# Designing a nanobody against ribosomal protein uL24

The target is the bacterial large ribosomal subunit protein uL24.

Target sequence: MYKRVKIRKGDTVKVIAGGNKGKTGTVMQVLRKDDRVLVENVNMVTKHVKPSPANPQGGIEKKEAPIHISNVMVVDASGNATRIGRRRGDDGKLVRYSKKSDQSLN

Starting nanobody: QVQLVESGGGLVQAGGSLRLSCAASGIIDDYFSLAWYRQDPGKQRALVARILQGDYTSYDDSVKGRFTISRDNAKNTVHLQMNSLKPEDTAVYYCNAWDYTDFKDYWGQGTQVTVSS

All structures and binding outcomes described here are computed predictions, and none comes from an experiment.

## The CDR2 and CDR1 contacts

What happens when the starting design, the first baseline, receives L52→D and Q53→Y in CDR2?

Prediction: The effect is negative. In the baseline, L52 rests against target M28 and Q53 hydrogen-bonds to target Q29, but the mutant cannot be placed reliably on the target. A carboxylate may be a poor neighbour for methionine, although neither substitution can be blamed alone.

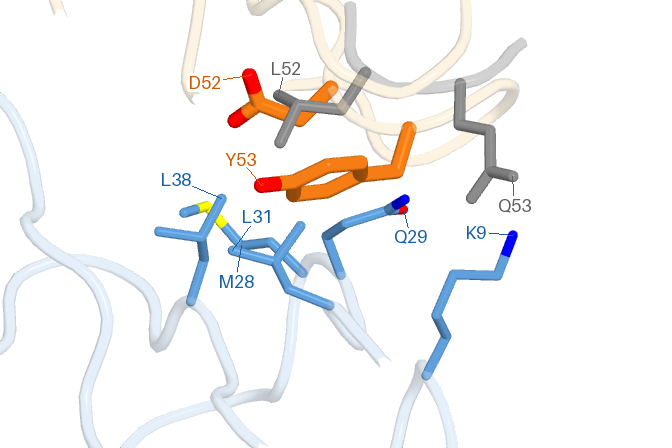
L52→D and Q53→Y are laid onto the baseline's pose, with old side chains gray, new ones orange, and target K9, M28, Q29, L31 and L38 blue. Each close-up shows one of several predicted models, with close polar atoms joined by dashes; the discussion ignores those that don't recur across predictions.

How does the binder respond to Y31→D in CDR1?

Prediction: This substitution has a negative effect. Binder Y31 lies against target L31, K33 and D34 and hydrogen-bonds to D34. With aspartate, no dependable binding arrangement emerges, plausibly because the ring's broad surface is gone and a negative charge now faces an acidic residue.

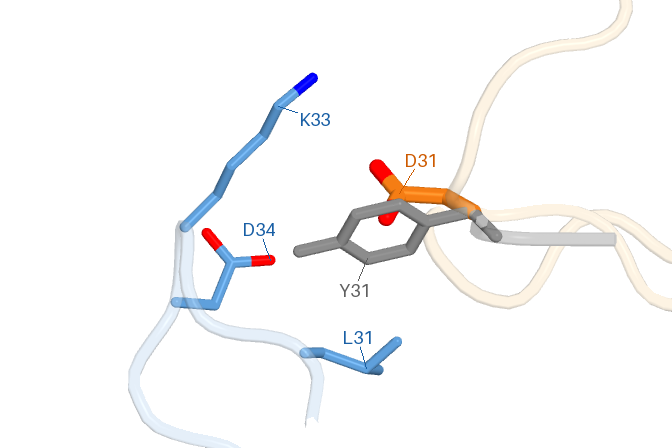
Y31→D is shown beside target L31, K33 and D34.

What does Y56→L do in CDR2?

Prediction: Its effect is negative. Binder Y56 touches target M28 and hydrogen-bonds to target E40, whereas the mutant's placement is uncertain. Leucine is hydrophobic but has neither a flat ring nor a hydroxyl, and this mutant alone cannot tell which loss matters.

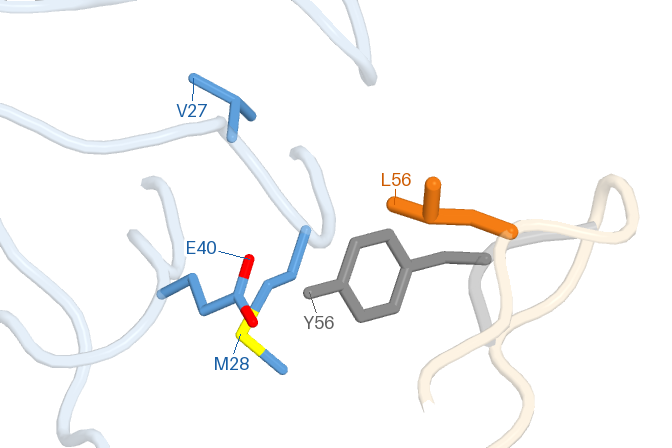
Y56→L appears with target V27, M28 and E40.

## The aromatic side chains of CDR3

What follows from W98→D in the binder?

Prediction: A negative effect follows. W98 lies against target K63, and the aspartate mutant yields no trustworthy complex. An acid might seem a natural partner for lysine, but lysine also has a long hydrocarbon stem, which an aromatic face probably covers better.

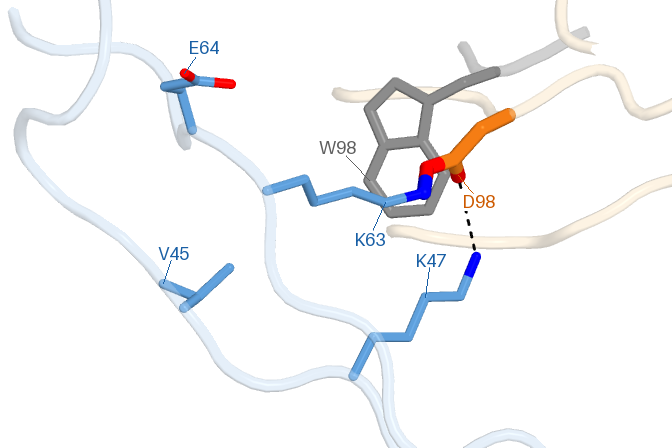
W98→D is shown among target V45, K47, K63 and E64.

How does Y100→M, further along the same loop, affect binding?

Prediction: The effect on modelled binding is negative. Binder Y100 leans on target L38, while the mutant has no clear position on the target. Methionine can make hydrophobic contacts, so the result suggests that tyrosine's rigid shape or polar tip matters too.

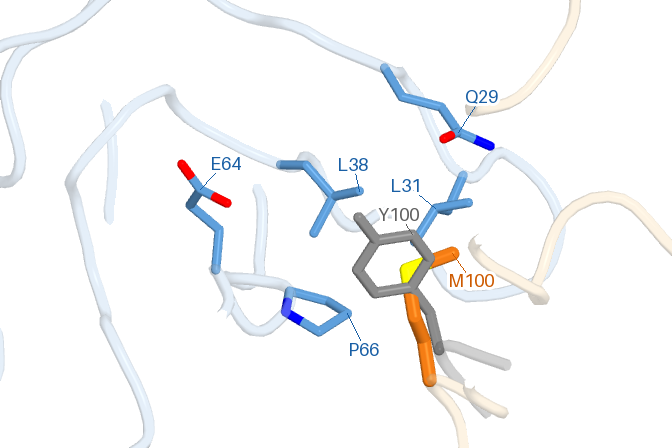
Y100→M appears with target Q29, L31, L38, E64 and P66.

## CDR2 opposite target E64 and M28

What is the effect of R50→H in the binder?

Prediction: It is negative. R50 forms a salt bridge with target E64, and with histidine the complex is no longer modelled with confidence. Histidine is shorter and mostly uncharged at neutral pH, so it probably cannot sustain that pairing.

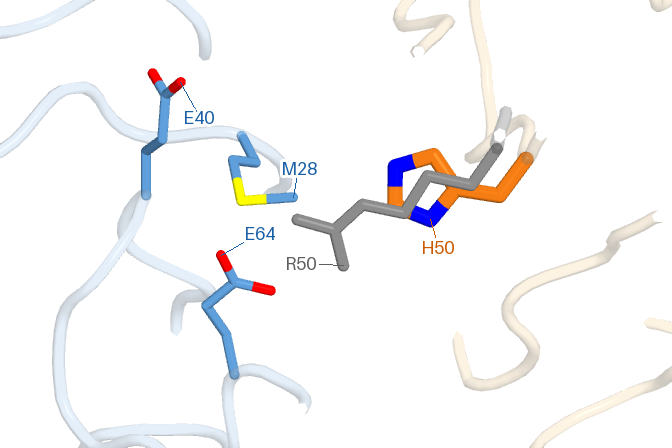
R50→H is drawn with target M28, E40 and E64.

And what about R50→N?

Prediction: Here too the effect is negative. The baseline's bridge to target E64 gives way to an unresolved binding mode. Asparagine can hydrogen-bond but is short and neutral, so both substitutions point to a need for arginine's reach, its charge, or both.

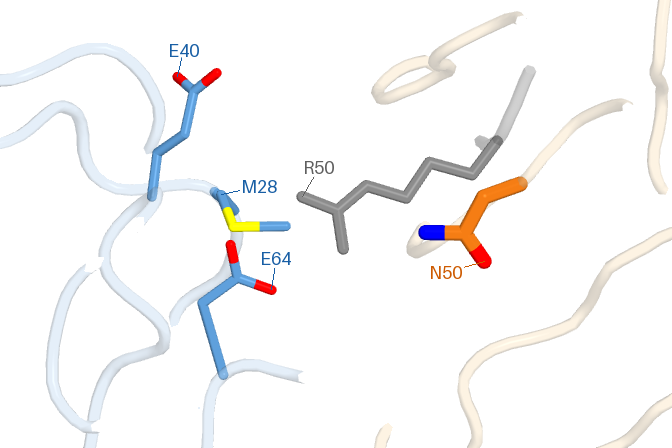
R50→N is shown near target M28, E40 and E64.

What does the binder substitution L52→F do?

Prediction: The effect is positive, and this mutant becomes the baseline. Leucine touches only target M28, whereas phenylalanine spans M28, Q29 and L38. The larger ring appears to cover this mostly hydrophobic patch more fully. Elsewhere, binder Y56 gains packing against target T26 and E40, and framework Y37 gains a hydrogen bond to target K63.

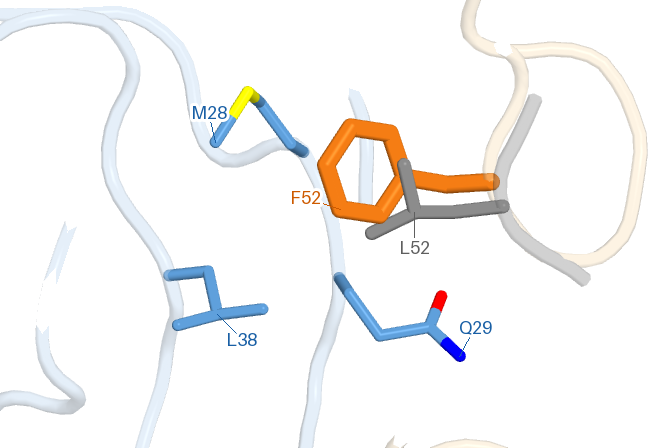
L52→F appears beside target M28, Q29 and L38.

## CDR3 and its CDR2 neighbours

With F52 in place, how does Y100→W in CDR3 fare?

Prediction: The substitution has a negative effect. Tryptophan keeps tyrosine's contacts with target L38 and E64 and adds K63. The binder also gains a Q53 backbone hydrogen bond to target Q29 and a D105 salt bridge to target K63. However, binder Y56 loses its packing against target E40, and binder F103 loses target A65. The bulkier ring may disturb the surrounding fit by more than the new contacts repay.

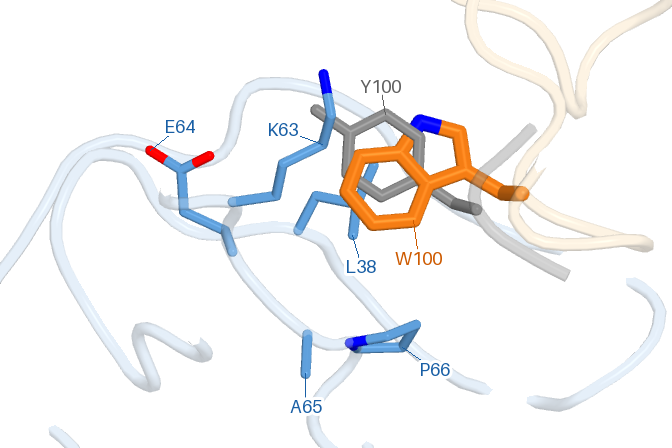
Y100→W is shown with target L38, K63, E64, A65 and P66.

What happens when R50→P in CDR2 is combined with F103→M in CDR3?

Prediction: The effect is strongly negative. In the baseline, R50 touches target M28 and pairs with target E64, while F103 covers target A65 and P66. The mutant finds no convincing placement. Proline removes the charge and may distort the backbone, and methionine gives up a ring, but their shares of the loss cannot be separated.

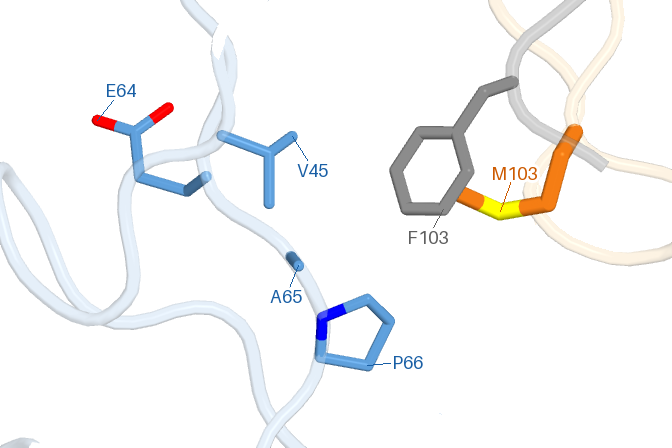
F103→M is drawn with target V45, E64, A65 and P66.

What comes of pairing G54→K in CDR2 with Y100→W in CDR3?

Prediction: A large negative effect results. Baseline G54 only grazes target K9, and Y100 meets target L38 and E64. The mutant's contacts are too uncertain to read. Since Y100→W alone costs less, the lysine probably adds to the harm, perhaps through crowding or repulsion from target K9.

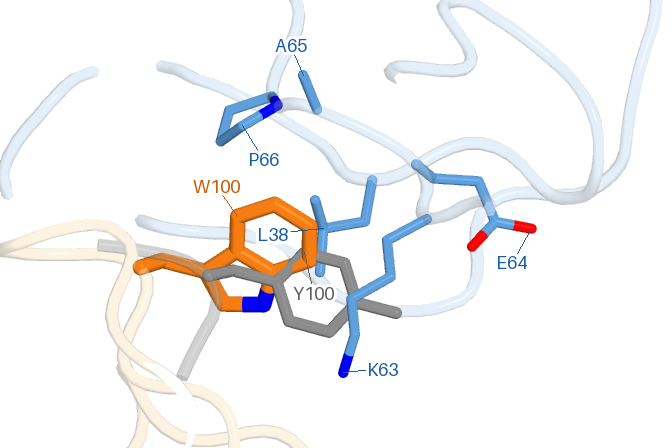
Y100→W appears near target L38, K63, E64, A65 and P66.

How do S58→R in CDR2 and Y100→F in CDR3 act together?

Prediction: Their joint effect is negative. Binder S58 has only marginal contact with target E40, whereas R58 forms a salt bridge with target E64, and binder R50 loses its own bridge to that residue. F100 keeps target L38, leaves E64 and reaches Q29, L31 and P66. Framework Y37 switches its hydrogen bond from target K63 to E61, the binder's G42 backbone bonds to target Q57, and binder Y56 loses packing against target E40. The new arginine may merely displace a useful pairing, though neither substitution is tested alone.

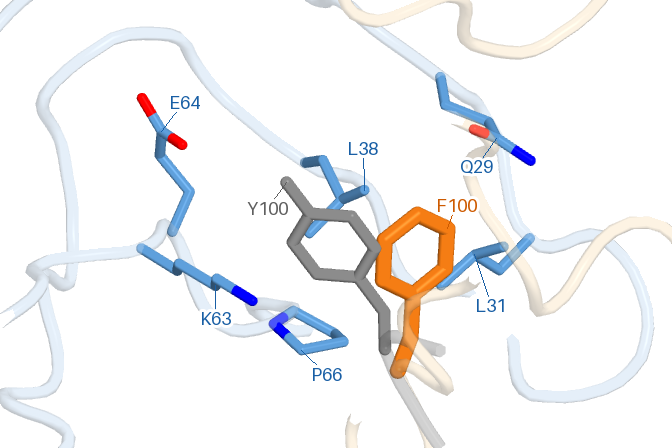
Y100→F is shown among target Q29, L31, L38, K63, E64 and P66.

What do F103→H and D105→S do in CDR3?

Prediction: The effect is roughly neutral, and the baseline stays. Position 103 trades packing against target A65 and P66 for a backbone hydrogen bond to target K47. Position 105 gives up a salt bridge with that lysine, but replaces a like-charge approach to target E61 with a hydrogen bond. In CDR1, D29 gains a salt bridge with target K33, and Y31 bonds to the backbone of target L31 and K33, while framework Y37 loses its bond to target K63. Gains and losses seem to cancel.

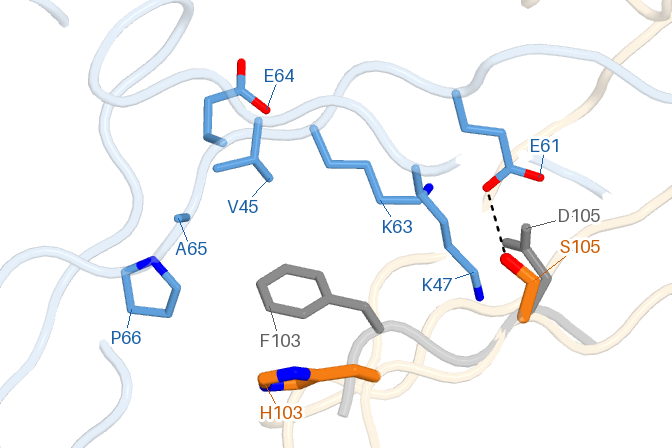
F103→H and D105→S appear with target residues including K47, E61, K63, A65 and P66.

## The surfaces around target M28 and K63

How does Y56→H in CDR2 compare with the baseline?

Prediction: Its effect is sharply negative. Y56 lies across target T26, M28 and E40 and hydrogen-bonds to E40, but the histidine mutant has no reliable bound structure. Together with the leucine result, this suggests that the site favors a ring larger and less polar than histidine's.

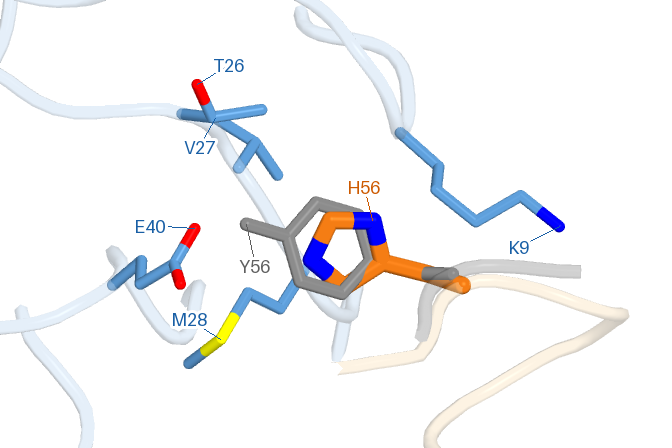
Y56→H is drawn with target K9, T26, V27, M28 and E40.

What results from Y56→F in CDR2 together with W98→F in CDR3?

Prediction: The effect is strongly positive, and both substitutions join F52 in the baseline. F56 still covers target T26, M28 and E40 without the hydrogen bond, and F98 keeps tryptophan's contacts with target K47 and K63. Binder Y37 gains packing and a hydrogen bond with target E61, and binder F103 now touches target K63. The hydroxyl at 56 thus seems dispensable here, and a smaller ring at 98 may let its neighbours settle closer. Neither substitution can take the credit alone.

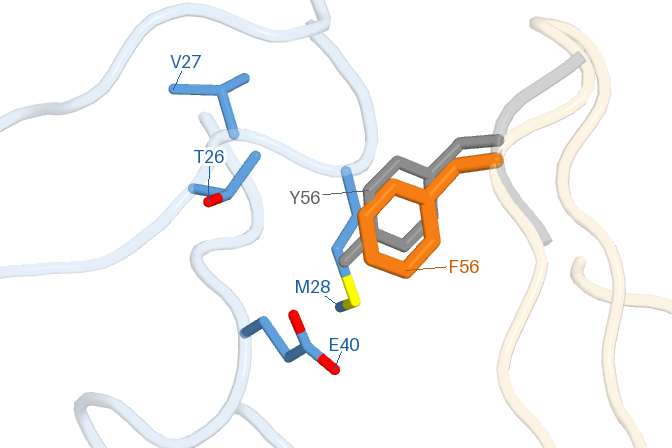
Y56→F is shown beside target T26, V27, M28 and E40.

On this baseline, what does G54→S in CDR2 do?

Prediction: It has a positive effect and is carried forward. Where glycine hardly reaches target K9, serine rests against it, makes backbone hydrogen bonds to target K9 and Q29, and bonds to the backbone of target M28. Binder F56 also gains contact with target K9, while binder D30 loses a backbone hydrogen bond to target Q29. A small, neutral, polar side chain appears to suit a spot where lysine may not fit.

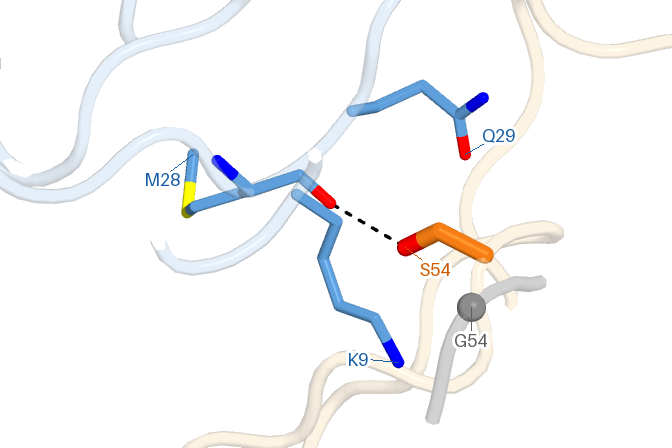
G54→S appears with target K9, M28 and Q29.

## The whole interface

The best design overall carries L52→F, G54→S, Y56→F and W98→F. Relative to the start, the predicted effect is strongly positive, and the interface is modelled with confidence.

Final nanobody: QVQLVESGGGLVQAGGSLRLSCAASGIIDDYFSLAWYRQDPGKQRALVARIFQSDFTSYDDSVKGRFTISRDNAKNTVHLQMNSLKPEDTAVYYCNAFDYTDFKDYWGQGTQVTVSS

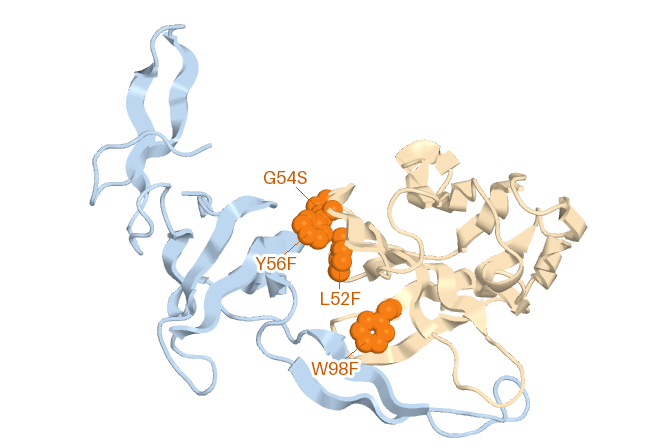
The whole final complex shows the target in pale blue and the binder in pale orange, with side chains that differ from the start as orange spheres.

Against this target, the predictions favor aromatic rings of the right size. In CDR2, F52 and F56 share target M28 and extend to its neighbours, while small, polar S54 hydrogen-bonds beside target K9. In CDR3, they favor F98 against target K63, although the evidence for F98 and F56 comes only as a pair. Tyrosine remains the preferred residue among those tried at binder position 100, against target L38 and E64, and at position 31, against target L31, K33 and D34.

The predictions also favor long, positively charged R50 as the partner of target E64. Framework Y37, Q44 and R45 add contacts but are untested. Binder positions 103 and 105 look more tolerant, since histidine and serine together leave predicted binding about the same.

The choices to avoid, by these predictions, are aspartate at binder position 31 or 98, shorter neutral residues at 50, leucine or histidine at 56, and methionine or tryptophan at 100. Aspartate at 52, lysine at 54 and arginine at 58 are also suspect, though each appears only alongside another substitution. Added contacts alone do not ensure a predicted gain: the favored designs extend the packing around target M28 while keeping the salt bridge between binder R50 and target E64.